The target is a DUF2922 domain-containing protein from Coprothermobacter, and the binder is a nanobody, a single antibody domain that makes contact mostly through three loops, CDR1, CDR2 and CDR3. Residues are numbered sequentially along each chain as shown, not by an antibody numbering scheme.

Target sequence: MVTLNLSFKTDMDKTMVLRIPDPVMDLTTQQIQEAASAIVVTGVIKSEKLGKPVQLVDANYVERTATDMLP

Starting nanobody: QVQLVETGGGLVQPGGSLRLSCTASGFTDSSGAMTWYRQAPGKQRELVAVIISVIGFINYTDSVRGRFTISRDNTKNMVYLQMNSLKPEDTAVYYCNVLGNDSWGQGTQVTVSS

Structure prediction before any mutation:
Amino acid sequence: MVTLNLSFKTDMDKTMVLRIPDPVMDLTTQQIQEAASAIVVTGVIKSEKLGKPVQLVDANYVERTATDMLP
Amino acid sequence: QVQLVETGGGLVQPGGSLRLSCTASGFTDSSGAMTWYRQAPGKQRELVAVIISVIGFINYTDSVRGRFTISRDNTKNMVYLQMNSLKPEDTAVYYCNVLGNDSWGQGTQVTVSS
């Protein structure tokens, strides 16, 4: 399973991580920055605990695999 | 110049369903961000749903989560809003828009009446 993880600095000076499953692969830095700007501008995401995102600070594709070691 | 055409509104009973459609022309946004807003009489326009297709991100305002589904046709500049389990408080004019655009279409009226 692959996720795109976007890390934002929030207006409460905290870090919020958005995990997007099954992302479009091969995104450019510019496309990711424009998408992050859309998230900030639309104000669609907020958390009472973390606040709302104001600046993208990191972006990663993360692939997780699990091997079942028990029968 | 972006032109926005909303369709699919109508009169429906509580618990009913409607599917709204939005066509955006003149749209050249690489993020693919499209939104639905609604405005009830005497109220401010409020965000309902957003899709940012370039990254596969979808989110909803809390009052519609689990009842509404935003989707986008990957072959057209069309976005949809499937509205299920409609309530009288969903009565509003629904507007679509694209990121950074300050102009609005005429919207489509949704009326949920018992």

Every structure described here, and every effect on binding, was calculated by a model; nothing was measured at the bench.

In its modelled pose, the starting design sat across a largely greasy face of the target. The target's helix residues A35, A38 and I39 lay beside strand residues L18 and I20 and loop residues V44 and I45, with the acidic E34 toward one side. CDR2 covered most of the greasy surface: the binder's I52 lay against A35, A38 and I39, I55 against L4, I20 and A35, and F57 against L18, I20, I39, V44 and I45. V50 and N59, also in CDR2, met V44, as did the framework residue L47, while V54 touched Q31. From CDR3, L99 reached A38 and V41. CDR1 dealt with E34: S30 hydrogen-bonded to it, S31 lay against it, and D29, itself acidic, stood close by.

This design was the first template. Each variant below was compared with the template of the moment, and replaced it only if it ranked higher.

## T35K and G56R

This variant paired two changes, T35K at the end of CDR1 and G56R in CDR2. Predicted affinity was essentially unchanged, and the template stayed as it was. T35 had no steady contact with the target, and K35 made only a marginal one with T42. G56 had lightly touched I20. R56 did much more, forming a salt bridge with the target's D22, hydrogen-bonding to that residue's backbone and lying against V24. Meanwhile S31 lost its contact with E34. That loss may have offset some of the benefit, but the contacts do not settle why a new salt bridge brought no predicted gain.

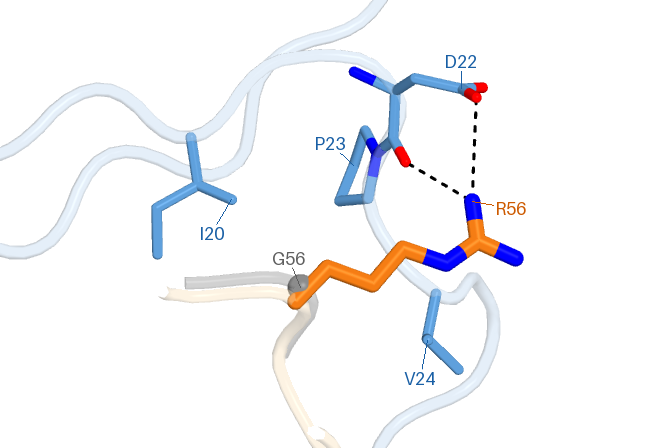
Close-up of G56R near target residues I20, D22, P23 and V24, with the old side chain in gray, the new one in orange and the target's residues in blue. These views use one predicted model apiece and draw its polar contacts as dashes; the text follows the consensus of the predictions, so the two can differ.

## V54A

The single change V54A, in CDR2, left predicted binding about level with the template, which was kept. V54 had rested on the target's Q31. The much smaller A54 lost that contact and only grazed V24 and L27. Since trimming the side chain cost so little, the contact between V54 and Q31 was probably contributing little in this pose.

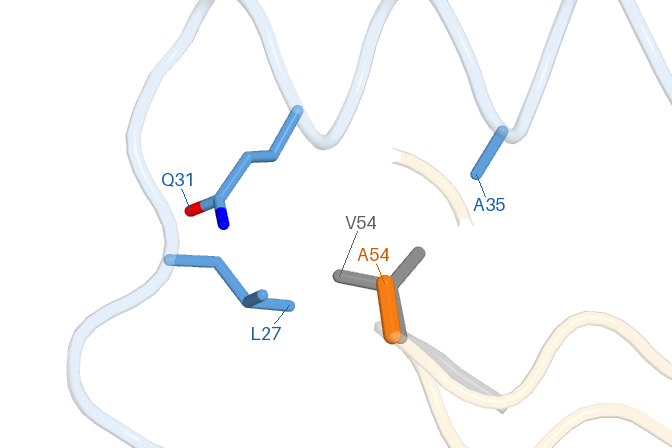
Close-up of V54A near target residues L27, Q31 and A35.

## F57I and N59L

Here two CDR2 positions changed together, F57I and N59L. The variant scored below the template in predicted binding and was set aside. F57 had been the broadest greasy contact in the design, covering L18, I20, I39, V44 and I45, while N59 had met V44. With both replaced, the model could not place the binder reliably, so there are no new contacts to interpret. Losing the large aromatic ring may have hurt, or leucine may have suited position 59 poorly; the pair cannot say which.

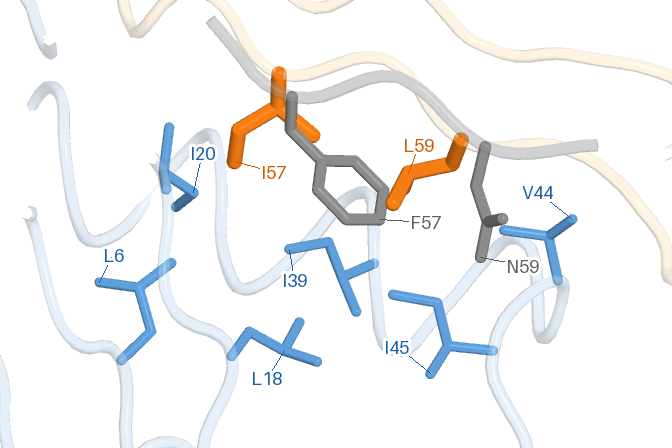
Close-up of F57I and N59L near target residues L6, L18, I20, I39, V44 and I45.

## N59S and L99I

This variant combined N59S in CDR2 with L99I in CDR3. It was predicted to strengthen binding, and both changes were carried into a new template. S59 kept the contact with V44 that N59 had made. I99 still lay against A38 but gave up V41, while V50 added a contact with T42. The gain therefore did not come from a larger contact at either changed position. A slightly different fit between CDR3 and the target's helix is one possible reason, though the two changes were not separated here.

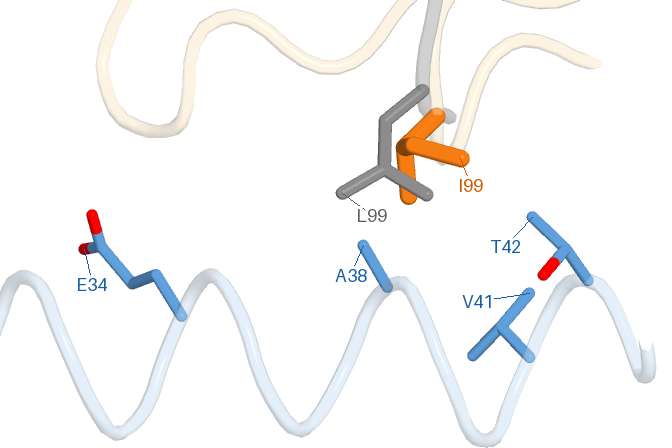
Close-up of L99I near target residues E34, A38, V41 and T42.

## I58M

The change I58M, in CDR2, made no real difference to predicted affinity, and the template stood. Neither I58 nor M58 had a steady contact with the target. The position sits between two contacting residues, 57 and 59, yet appears to face away from the interface. One flexible greasy side chain in place of another would be expected to matter little there.

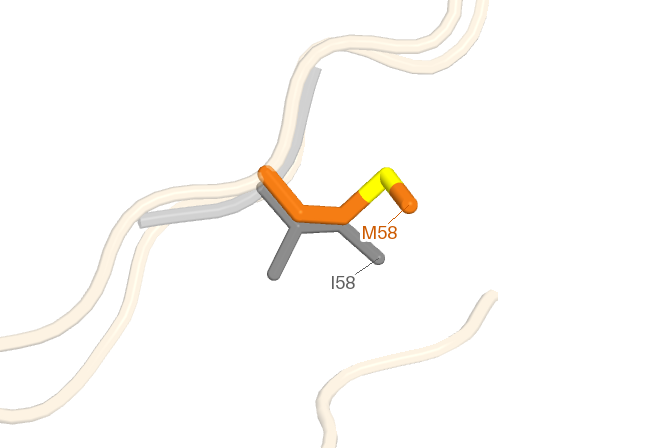
Close-up of I58M, with no target residue close enough to be drawn.

## S30M and I52M

Two loops changed at once in this variant, with S30M in CDR1 and I52M in CDR2. Predicted affinity was lower, and the template was retained. S30 had hydrogen-bonded to E34, which methionine's side chain cannot do in the same way. I52 had lain against A35, A38 and I39. The model offered no dependable pose for the variant, so the new contacts are unknown. Loss of the polar serine beside an acidic residue is a plausible contributor, but I52M may have been equally responsible.

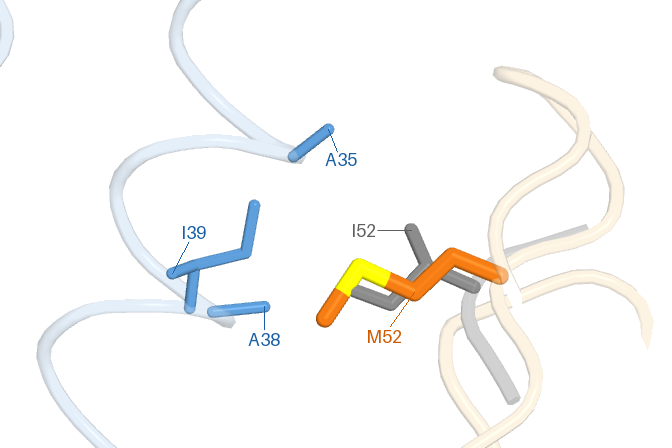
Close-up of I52M near target residues A35, A38 and I39.

## S31W

With S31W in CDR1, the model predicted a loss, and the template did not change. W31 still lay against E34, as S31 had, so the contact at the changed position survived. The differences appeared elsewhere: I99 gained T42, while I52 let go of A38. Tryptophan is far larger than serine, and its bulk may have been hard to fit beside E34 without disturbing neighbouring contacts.

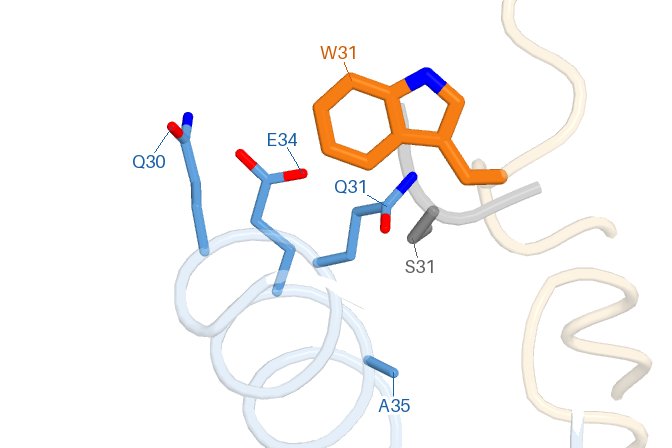
Close-up of S31W near target residues Q30, Q31, E34 and A35.

## F57I

This variant carried F57I alone, on a template that already had S59 and I99. It was predicted to bind better than the template and became the new one. On local contacts, that is surprising. F57 had covered L18, I39, V44 and I45, whereas I57 only brushed L18, I39 and I45. L47 lost V44 and I52 lost I39. In exchange, the backbones of S30 and S31 both hydrogen-bonded to E34, and V54 moved from Q31 to L27. It may be that the smaller side chain allowed a pose in which CDR1 engaged E34 more fully. The result also shows that F57I was not harmful in every setting, which leaves N59L under suspicion in the earlier pair, though the template had changed in between.

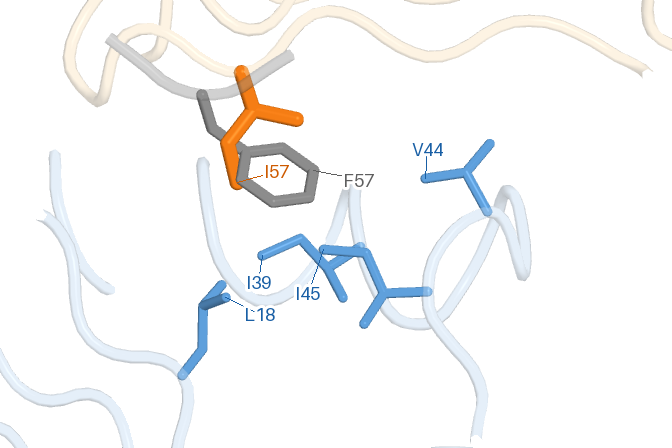
Close-up of F57I near target residues L18, I39, V44 and I45.

## S31I

The change S31I brought a large predicted loss, and the template was kept. S31 had hydrogen-bonded to E34 through its backbone and lain against E34 and A35. I31 had no steady contact with the target at all. The damage spread through CDR1: S30 lost its hydrogen bonds to E34, and D29 was no longer near that residue. A bulkier, greasy side chain is probably a poor match for the charged surroundings of E34, and here the whole loop seems to have lost its hold.

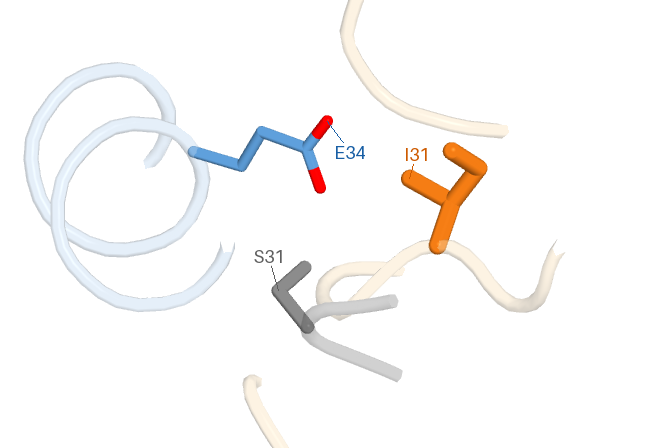
Close-up of S31I near target residue E34, with the old binder laid onto the new pose.

## V54I and I99L

This variant joined V54I in CDR2 to I99L in CDR3. Predicted binding fell far below that of the template, which remained in place. Yet both new side chains made broader contacts. I54 kept L27 and added Q31 and A35, and L99 kept A38 and V41 and added S37. I57 also gained I45. Against this, the backbone of S30 lost its hydrogen bond to E34, and S31 lost A35. Greater greasy contact may have come at the expense of CDR1's polar grip, but the pair does not show which change was at fault.

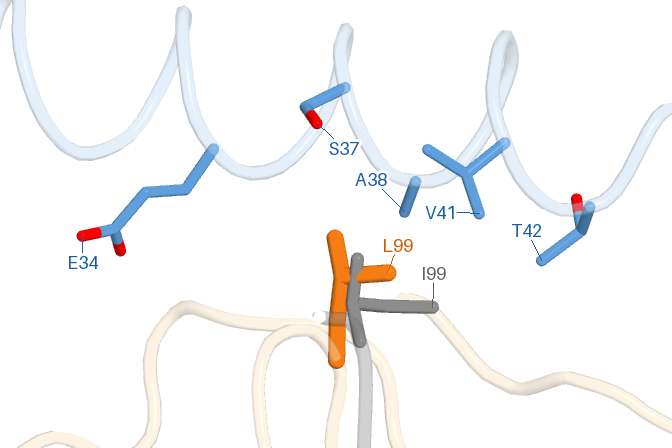
Close-up of I99L near target residues E34, S37, A38, V41 and T42.

## D29S and I55L

Two changes arrived together, D29S in CDR1 and I55L in CDR2. The variant scored above the template in predicted binding, and both were carried forward. D29 had placed a negative charge near the negative E34, whereas S29 hydrogen-bonded to it. L55 kept the contacts of I55 with I20 and A35 and added L6. Nearby, S31's side chain also hydrogen-bonded to E34, and S30 met Q31. Removing two like charges from close quarters is a likely source of some of the gain, but I55L may have contributed as well.

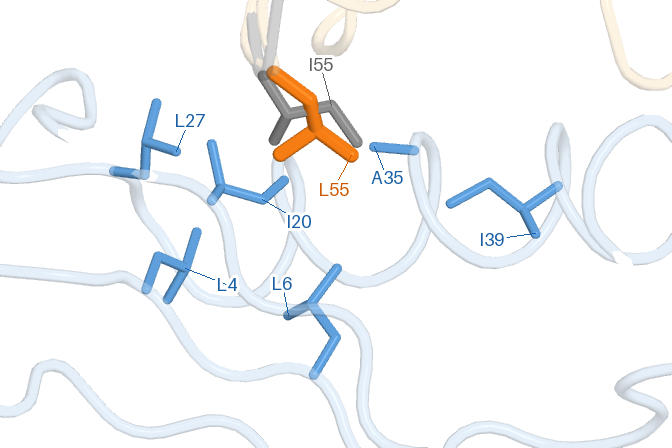
Close-up of I55L near target residues L4, L6, I20, L27, A35 and I39.

## V50H

V50H, in CDR2, was predicted to weaken binding severely, so the template held. The contacts give little warning of this. H50 still met T42 and V44, just as V50 had, while L47 gained V44 and I99 gained V41. Histidine is more polar than valine, and burying it against V44 may carry a cost that a list of contacts does not reveal.

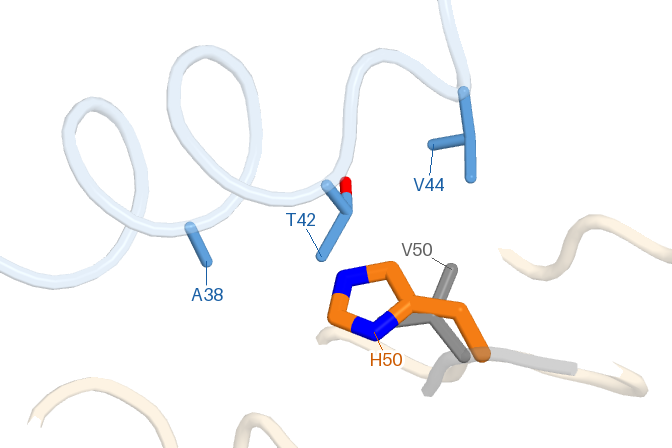
Close-up of V50H near target residues A38, T42 and V44.

## S29N

The change S29N, in CDR1, gave a variant predicted to bind about as well as the template, which was not replaced. S29's hydrogen bond to E34 disappeared, and N29 only skimmed that residue. That hydrogen bond therefore seems not to have been essential. Both serine and asparagine are uncharged, so neither restores the like charge that D29 once placed beside E34, which may be the more important feature here.

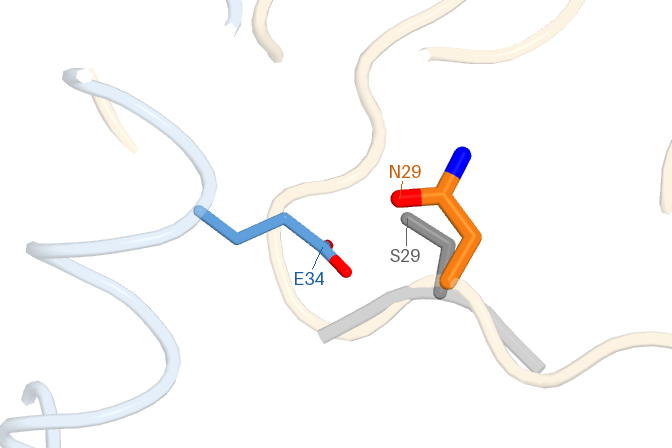
Close-up of S29N near target residue E34.

## S31K and I99W

S31K in CDR1 and I99W in CDR3 were made together. Predicted affinity was much lower, and the template was unchanged. K31 carries a charge opposite to that of E34, yet it made no steady contact, and the hydrogen bonds from S31 to E34 were gone. S29 also lost its hydrogen bond to E34, and S30 its contacts with Q31. W99, by contrast, spread over S37, A38 and V41, I57 gained I45, and S59's side chain hydrogen-bonded to the backbone of V44. The two larger side chains may have been too bulky for their sites, but their separate costs are unknown.

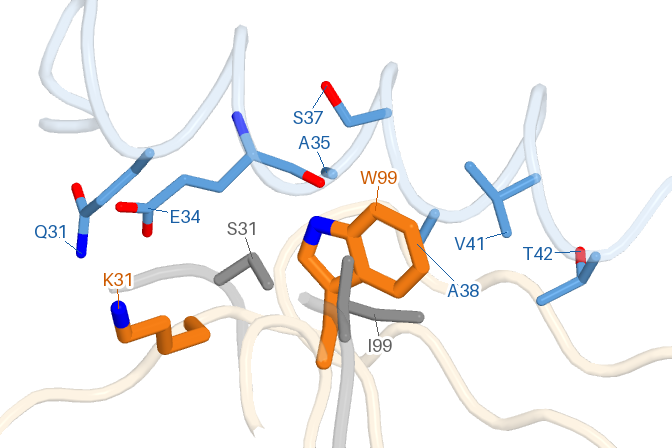
Close-up of I99W and S31K near target residues Q31, E34, A35, S37, A38, V41 and T42.

## S29M and I57D

This variant paired S29M in CDR1 with I57D in CDR2. The model predicted a heavy loss, and the template stayed. S29 had hydrogen-bonded to E34, and I57 had lightly touched L18, I20, I39 and I45. No reliable pose emerged for the variant, so its contacts cannot be read. Aspartate's charge is a poor match for those greasy target residues, which makes I57D a reasonable suspect, although S29M was never tested alone.

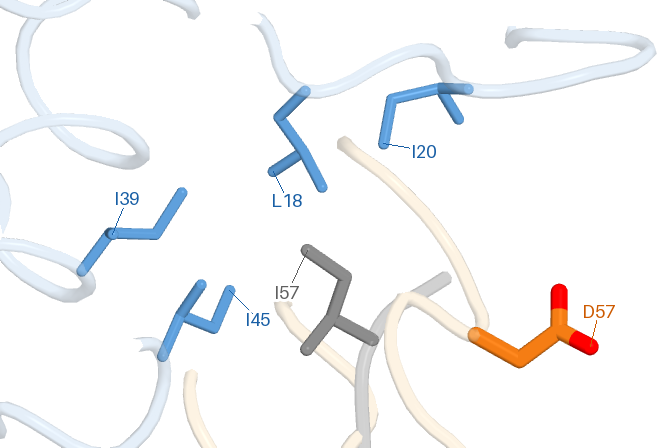
Close-up of I57D near target residues L18, I20, I39 and I45.

## V50P and S59T

V50P and S59T, both in CDR2, were combined here. The variant ranked far below the template in predicted binding and was not adopted. V50 had met T42 and V44, and S59 had met V44. Again the model could not settle on a pose. Proline restricts the backbone more than other residues do, so it may have disturbed the loop, but the share owed to S59T cannot be separated.

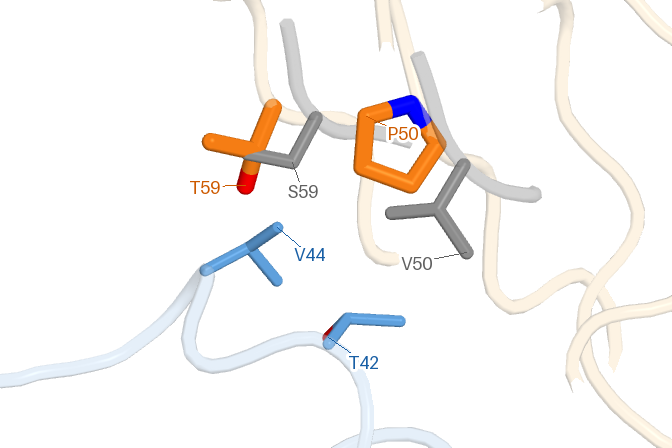
Close-up of V50P and S59T near target residues T42 and V44.

## I99L

I99L, in CDR3, was this time made alone, and it produced a predicted loss. The template was kept. L99 touched more of the target than I99 had, adding E34, S37 and V41 to A38. At the same time, S31's side chain lost its hydrogen bond to E34. Leucine and isoleucine are equally greasy and similar in size, so the difference may lie in shape, with leucine's wider contact interfering with CDR1. The result suggests that I99L contributed to the earlier loss alongside V54I, without clearing V54I.

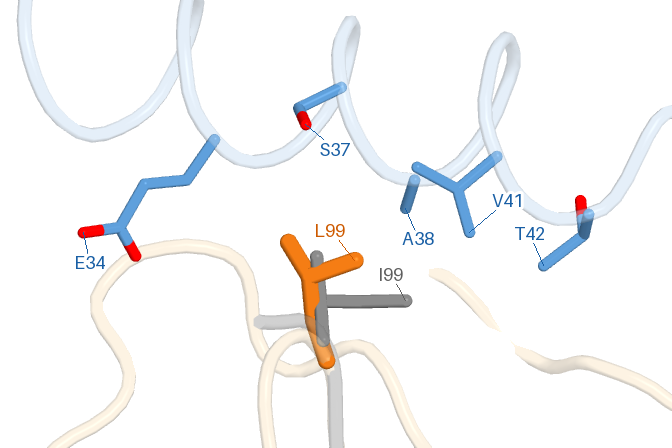
Close-up of I99L near target residues E34, S37, A38, V41 and T42.

## The final design

The best design overall was the template that emerged from D29S and I55L. It differed from the start by D29S, I55L, F57I, N59S and L99I, and its predicted affinity was far higher. The model's confidence in its interface was only moderate.

Final nanobody: QVQLVETGGGLVQPGGSLRLSCTASGFTSSSGAMTWYRQAPGKQRELVAVIISVLGIISYTDSVRGRFTISRDNTKNMVYLQMNSLKPEDTAVYYCNVIGNDSWGQGTQVTVSS

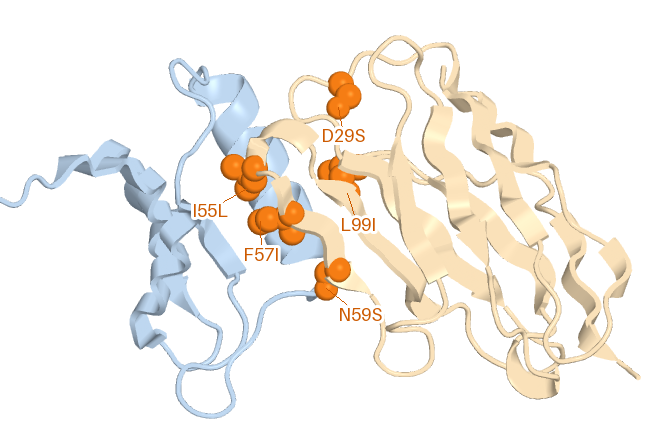
The whole final complex, with the target in pale blue, the binder in pale orange and the side chains that differ from the start as orange spheres.

## What this target wants from a binder

The predictions favor a nanobody that holds E34 with a small, polar CDR1 while CDR2 and CDR3 cover the neighbouring greasy surface.

In CDR1, position 31 calls for serine: tryptophan and isoleucine each lost ground alone, and lysine did so alongside I99W. Position 29 appears to want a small, uncharged polar residue, since serine and asparagine performed alike. Aspartate is best avoided near E34, although its removal was tested only together with I55L. Serine is also the safer choice at position 30, where methionine was tried only with I52M.

In CDR2, valine suits position 50, and histidine there was costly even with its contacts intact. Isoleucine is favored at 57, where aspartate looks risky. Leucine at 55 and serine at 59 belong to the best design, but neither was tested alone. I52 is worth keeping, with less certainty. Positions 54 and 58 tolerated the single changes V54A and I58M.

In CDR3, isoleucine at 99 is favored over leucine, and tryptophan is doubtful. The broader lesson is that more contact did not reliably mean better predicted binding: fit beside E34 and across the greasy face mattered more than reach.